The target was a luciferase domain-containing protein.

Target sequence: MLSEPRPGPRPTTSDEGPHRQVDQRAPAALWGELVARVFALDGVVEGISQVSPASSRAVFLADLREELAPERSLAPGQRLEPVHLHGVDDTSLHLVLPPARAAELDRLGWAEPHQYADFGTEVMVYGPRDADELEAVVSVVEESLRFARGLDTRTA

Starting minibinder sequence: NIDVELARKIFEEAMPKTLELQKKNDFPPEAIEKVAKAMKKLLEEFLEKIDEKLKDAKTPEEKKEFLKRSLTRLAGRFLQ

The predicted pose of the binder on its target:
């Protein structure tokens, strides 16, 4: 489980919606690898985001269409959308996590709160700059999908 | 309930701005078509908990400011 600080200063992000990462973007090849890794995850179906620009790619779950709770979806009241990946001009993700975990990744510099999160579950995760960060971001996506499925890491 | 009425007015002012930004930023037409229903659903859920959400606002001015921030952020949920 990711527990180390993200090296260096936080990226700059937009002040108002749409929420965008505006610097420190993932190199294009690495972003392509992240996209491929995410959409190869078990039970994931790609779709059009319900809450993000058309350039974004939504992660849906083939086996779970309805959110278990509003705070476990980026698009409450619509098809469960736990994660979406922004476009190549951005290279960040939005996703849901347990509130304490979202706050932890914020403190460690991997994430920042969504501009309008009411639940404390919604964060932007910054795009990976190298192979180690790619693994870190994939791991965070996996955490988000467990949270969306009600399989939180609260077991220990 | 006067707080509920204020919240609805603030949200109704925020919704057209959200729709305009969605169109400007090339959101999918399917998302834009569904936004009013989705926003209304989130507003009603917010209103069901309005007393809890306002518990720390001591004055009418603090309530109005909290509602403006919260409901603008709630509408902004559709600008991810």
């Amino acid at each position: 489980m990711l527990s180390e600080p993200r090296p260096g200063p936080r990226p700059t992000t937009s002040d108002e919606g749409p929420h965008r990462q505006v610097d420190q973007r993932a190199p294009a090849a690495l972003w392509g690898e992240l996209v491929a890794r995410v959409f190869a995850l078990d039970g994931v179906v790609e779709g059009i985001s319900q809450v993000s620009p058309a350039s974004s790619r939504a992660v849906f779950l083939a086996d779970l269409r309805e959110e278990l709770a509003p705070e476990r979806s980026l698009a409450p009241g619509q098809r469960l959308e736990p994660v979406h990946l922004h476009g190549v001009d951005d290279t960040s993700l939005h996703l849901v996590l347990p509130p304490a975990r979202a706050a932890e990744l914020d403190r460690l510099g991997w994430a920042e709160p969504h501009q309008y999160a009411d639940f404390g579950t919604e964060v932007m995760v910054y795009g990976p700059r190298d192979a180690d960060e790619l693994e870190a971001v994939v791991s965070v996506v996996e955490e988000s999908l467990r949270f969306a499925r009600g399989l939180d890491t609260r077991t220990a | 309930n006067i707080d509920v009425e204020l919240a609805r007015k603030i949200f109704e002012e925020a919704m057209p701005k959200t729709l305009e930004l969605q169109k400007k930023n090339d959101f999918p037409p399917e998302a834009i078509e569904k936004v009013a229903k989705a926003m209304k659903k989130l507003l009603e859920e917010f209103l069901e908990k309005i007393d809890e959400k306002l518990k720390d606002a001591k004055t009418p001015e603090e309530k109005k400011e909290f509602l403006k921030r919260s409901l603008t952020r709630l509408a902004g949920r559709f600008l991810q």

All structures and changes in binding described here were computed, not measured.

## Design 1: A14E, A38N, R73K

The binder received A14E in helix 1, A38N in helix 2 and R73K in helix 3, and its predicted affinity rose. A38 had simply rested against target Q78; the asparagine kept that contact and added a hydrogen bond, as one amide readily does with another. R73 had lain against target Y116, whereas K73 hydrogen-bonded to the backbone of target A117 and touched D118. Position 14 made no lasting contact with either side chain. The new hydrogen bonds plausibly helped, though no substitution could be credited alone. This design became the baseline.

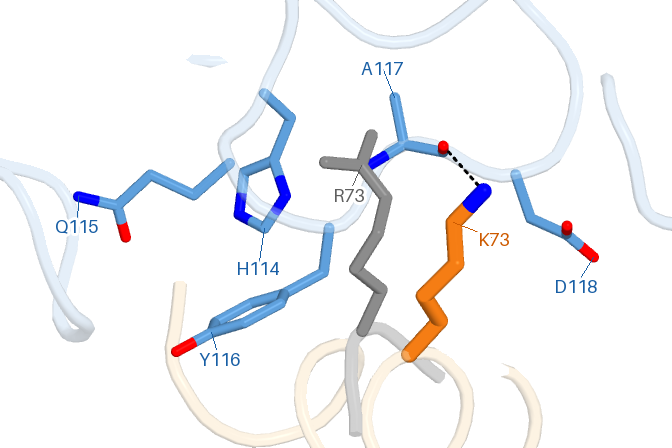
R73K beside target Y116, A117 and D118, with the old side chain gray, the new one orange and target residues blue. Here and below, any dashes link polar atoms that lie close in one sampled model; the text goes by what most predictions agree on, which may be fewer bonds.

## Design 2: P28L, P60E, Q80K

With P28L, P60E and Q80K, predicted affinity fell, so the baseline stayed. Binder P28, in the loop after helix 1, had nestled against target I48, P53 and A54, and leucine lost P53. The C-terminal Q80 sat among target V51, L74, H84 and H114. Lysine kept its hydrogen bonds but left H84 and formed a salt bridge with target E122, while binder R77 lost its own bridge to that residue. The new charge pair may therefore have merely replaced an existing one. Position 60, in helix 3, stayed off the interface.

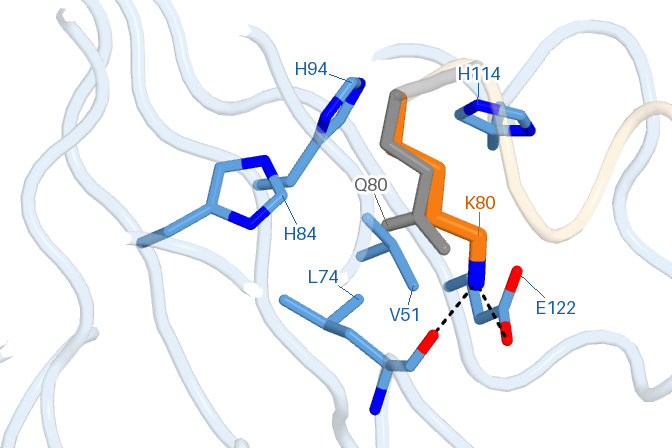
Q80K among target V51, L74, H84, H114 and E122.

## Design 3: K73Q, R77W, Q80R

Combining K73Q, R77W and Q80R made predicted affinity fall sharply, and the design was dropped. The binder could not be placed reliably, so only the old contacts offered clues. R77, in helix 3, had lain against target P76 and F119 while pairing with E122. Tryptophan is bulky and uncharged, and arginine at position 80 may have crowded the space that glutamine occupied.

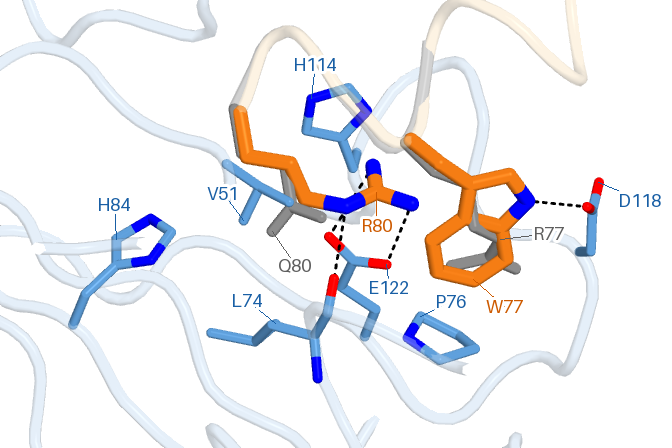
Q80R and R77W with target V51, P76, H84 and E122.

## Design 4: K73F, R77E, L79F

K73F and R77E in helix 3, with L79F in the tail, also brought a steep fall in predicted affinity and were not kept. No trustworthy complex emerged. The binder lost two positive charges near target D118 and E122, and gained a ring where L79 had only brushed target G17, P18, H19 and nearby residues. Either charge or bulk could have been responsible.

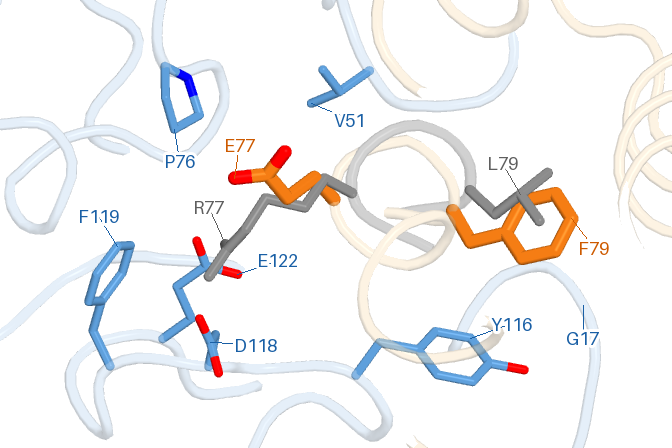
R77E and L79F with target G17, V51, D118 and E122.

## Design 5: A31L, K73S, R77H

After A31L, K73S and R77H, predicted affinity fell far below the baseline, which was retained. Locally the contacts looked reasonable: L31 in helix 2 met target Q50, S73 hydrogen-bonded to target D118 and the Y116 backbone, and the binder's tail gained backbone hydrogen bonds. However, H77 gave up target P76 and F119 and held E122 through a hydrogen bond in place of the salt bridge. Binder P28 also lost target I48 and P53, suggesting a costly shift in how the whole binder sat.

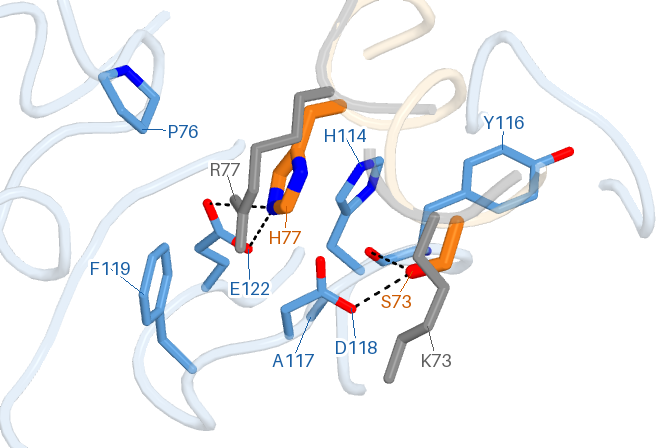
R77H and K73S near target P76, Y116, D118 and E122.

## Design 6: P28E, F78Y, Q80K

The substitutions P28E, F78Y and Q80K produced a large fall in predicted affinity and were set aside. Like leucine before it, E28 lost target P53, and K80 again traded target H84 for a salt bridge with E122. Y78, at the end of helix 3, touched target V51 just as phenylalanine had. Helix 2 also let go of target Q78 and lost its hydrogen bond to G77, so the damage seemed to extend beyond the substituted sites.

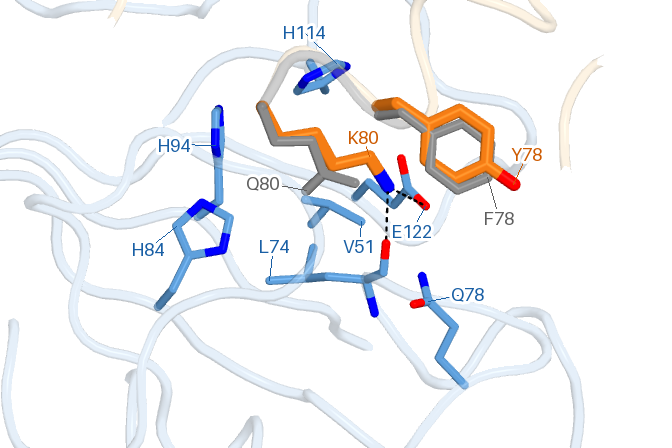
Q80K and F78Y with target V51, Q78, H84 and E122.

## Design 7: D26N, F78L, Q80E

This design carried D26N, F78L and Q80E. Predicted affinity fell a long way, leaving the baseline in place, and the binding arrangement was uncertain. Binder D26 had made a backbone-to-backbone hydrogen bond with target A54, which asparagine could in principle preserve. Leucine at 78 offered less surface to target V51, while glutamate at 80 removed a side-chain hydrogen-bond donor and added negative charge near target E122. Any of these might have contributed.

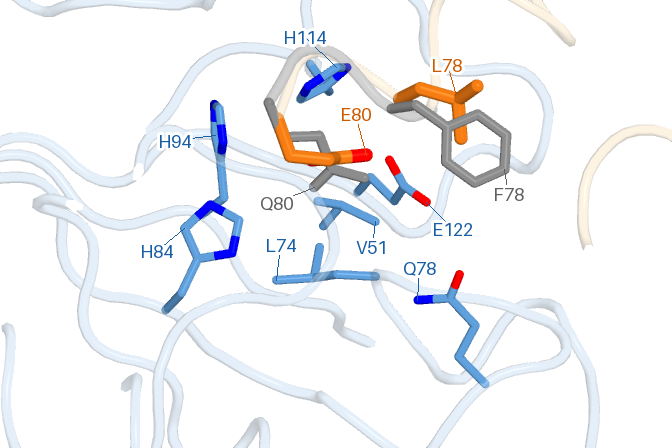
Q80E and F78L with target V51, L74, H84 and E122.

## Design 8: P28Y

P28Y alone made predicted affinity fall steeply and was rejected. Tyrosine still reached target I48 and A54 but, like leucine and glutamate, missed P53. Neighbouring binder F27 lost target P18, and binder K41 lost its hydrogen bond to target G77. Because proline restricts the backbone, it probably both fitted this surface and held the loop in a shape that presented F27.

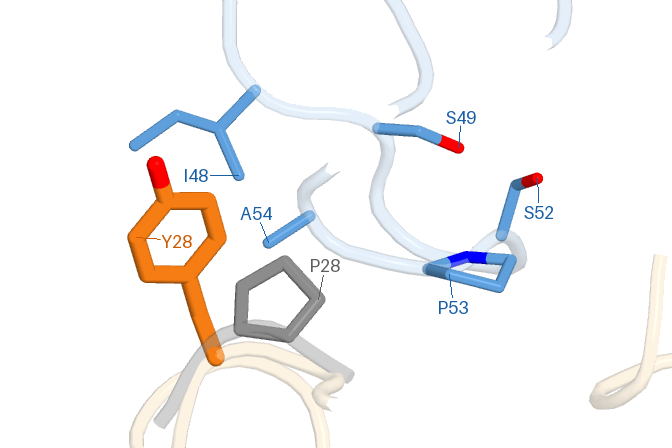
P28Y beside target I48, P53 and A54.

## Design 9: F27V, R77Y, L79Y

When F27V, R77Y and L79Y were introduced, predicted affinity fell heavily, and none was carried forward. The new contacts could not be read with confidence. In the baseline, binder F27 spanned target P18, V51, S52 and P53, linking two target loops, and valine was probably too short to do the same. The two tyrosines added bulk near the C terminus and may have shared the blame.

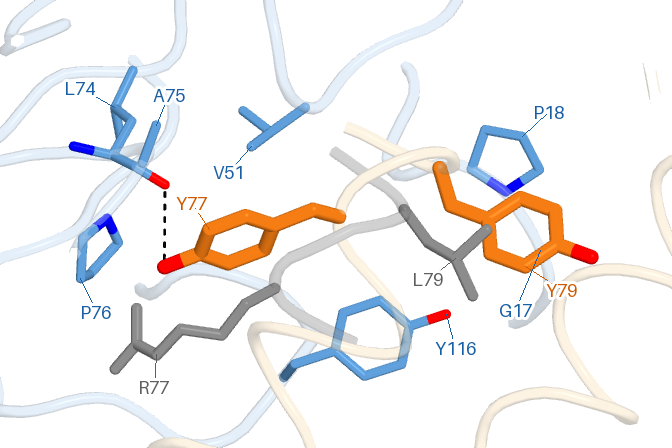
R77Y and L79Y with target G17, V51, P76 and Y116.

## Design 10: I2P, A31V, K37E

With I2P in helix 1 and A31V and K37E in helix 2, predicted affinity rose. A31 had only grazed target Q50, and valine's extra methyl groups brought it into steady contact. Positions 2 and 37 had no persistent target partners before or after. Filling the small gap at Q50 was the most visible explanation, although A31V was not tested alone and leucine had reached Q50 in the unsuccessful design 5. All three substitutions entered the baseline.

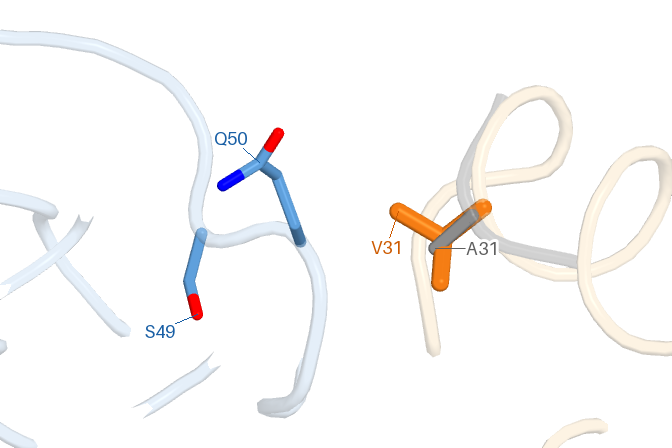
A31V next to target S49 and Q50.

## Design 11: K41F, G76A, R77E

K41F, G76A and R77E left predicted affinity essentially level, and the baseline was unchanged. F41 in helix 2 settled against target G77. A76 in helix 3 touched target Y116 and made a backbone hydrogen bond to H114, where glycine had hardly engaged either. Meanwhile, E77 lost arginine's contacts with target S73, P76 and F119 and put a like charge beside E122. Gains and losses may have cancelled. Evidently R77 could be replaced in this setting, so its loss need not have explained the earlier falls.

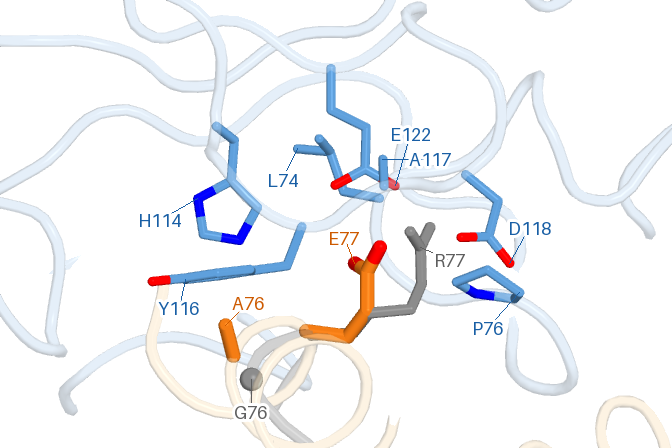
R77E and G76A near target P76, H114, Y116 and E122.

## Design 12: L42A

The single substitution L42A, in helix 2, raised predicted affinity and gave a new baseline. Leucine had leaned on target P76, whereas alanine made no steady contact. Binder R77 also lost target F119 and its salt bridge with E122, pairing with D118 instead. These mostly lost contacts did not explain the rise. A smaller side chain may have let the helix sit more comfortably against the target loop, but that remained conjecture.

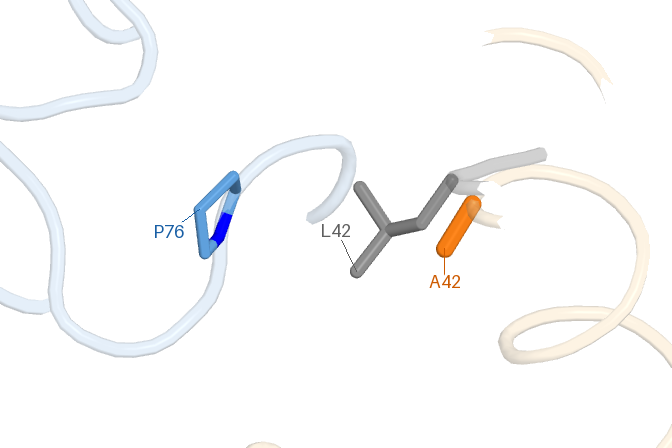
L42A beside target P76.

## Design 13: D26I, P28L, R77V

D26I, P28L and R77V together caused a large fall in predicted affinity and were discarded. The binder had no dependable placement. Its loop had lost both the proline that met target I48, P53 and A54 and an aspartate, a residue often suited to turns. Valine at 77 could not have kept the salt bridge to target D118, and it tends to sit poorly in helices.

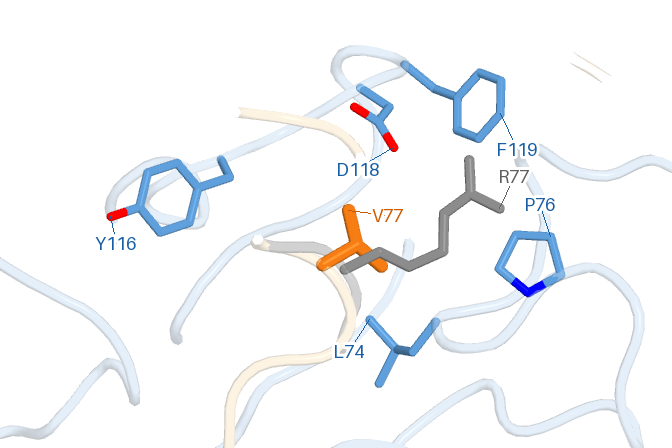
R77V, with the variant laid onto the earlier design's pose, near target P76, Y116 and D118.

## Design 14: D26M, F27H, E30N

With D26M and F27H in the loop and E30N in helix 2, predicted affinity again fell sharply, and the baseline stood. The modelled complex was too uncertain to interpret. Binder E30 had scarcely reached target I48, so the loop substitutions seemed likelier causes. Histidine is smaller and more polar than phenylalanine and may have matched the nonpolar patch of target P18, V51 and P53 poorly.

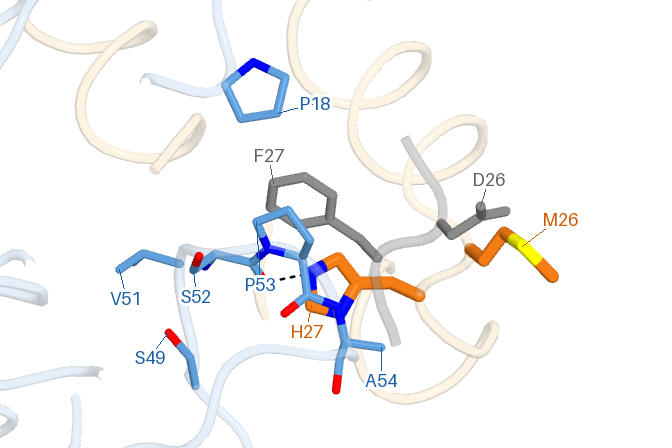
F27H and D26M with target P18, V51, P53 and A54.

## Design 15: D26F, V31E, K41E

The combination of D26F, V31E and K41E sent predicted affinity far down and was not adopted. No clear binding mode was found. All three original residues had touched the target: D26 at the A54 backbone, V31 at Q50 and K41 at the G77 backbone. Glutamate cannot replace lysine as a side-chain hydrogen-bond donor, and phenylalanine may have disturbed the loop, but the individual effects could not be separated.

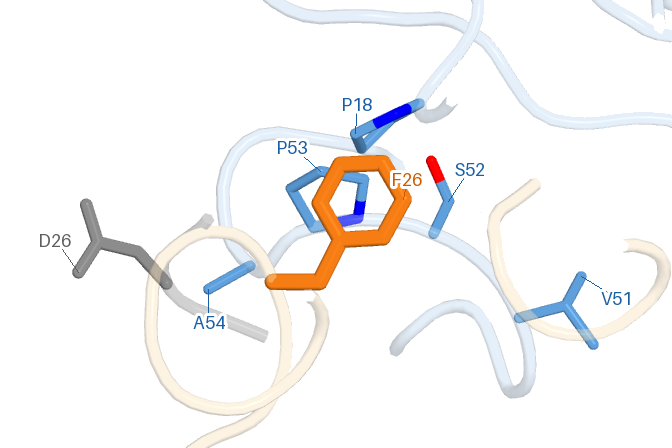
D26F, with the variant laid onto the earlier design's pose, near target P18, P53 and A54.

## Design 16: L79F

On its own, L79F caused a steep fall in predicted affinity, so leucine stayed. The variant could not be positioned with any confidence. L79 had made only glancing contact with target G17, P18, H19, V51 and H114, yet light contact did not necessarily mean spare room. A rigid ring may have displaced the tail and its neighbouring Q80. The same effect could have contributed in designs 4 and 9, which also put aromatic residues here.

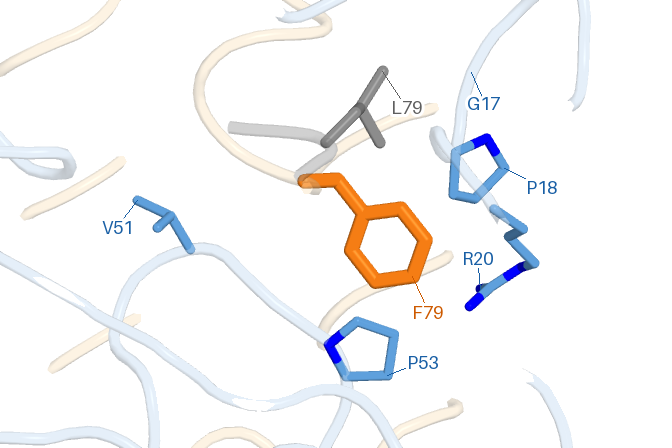
L79F with target G17, P18, V51 and P53.

## What the predictions favored

The best design overall was design 12, carrying I2P, A14E, A31V, K37E, A38N, L42A and R73K. Its predicted affinity was far above that of the starting binder, and its interface was modelled with confidence.

Final sequence: NPDVELARKIFEEEMPKTLELQKKNDFPPEVIEKVAENMKKALEEFLEKIDEKLKDAKTPEEKKEFLKRSLTKLAGRFLQ

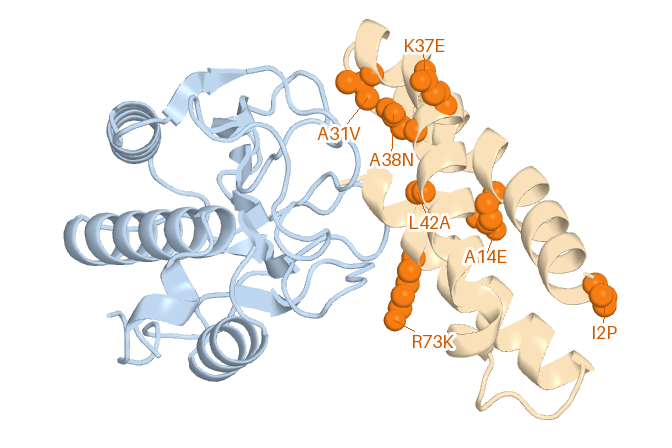
The whole final complex, with the target pale blue, the binder pale orange and side chains that differ from the start as orange spheres.

The predictions favored preserving two anchors. One was the binder's first loop, with the D26 backbone bonded to target A54, a nonpolar ring at 27 across target P18, V51, S52 and P53, and proline at 28. The other was the terminal Q80, a neutral amide among target V51, L74, H84 and H114, held by hydrogen bonds. Every design replacing D26, F27 or Q80 lost predicted affinity, though always alongside other substitutions.

Along helix 2, the predictions favored modest side chains: valine at 31 against target Q50, asparagine at 38 bonding to target Q78, and alanine at 42, the only gain isolated by a single substitution. K41 bonded to the target G77 backbone, while K73 and R77 suited the region around target Y116 and D118, although K41 and R77 were replaceable in one combination.

The clearest things to avoid were tyrosine at 28 and phenylalanine at 79, each sufficient for a large predicted loss. Extra bulk at the anchors and a charged side chain at 80 were disfavored, even where that charge made a new salt bridge.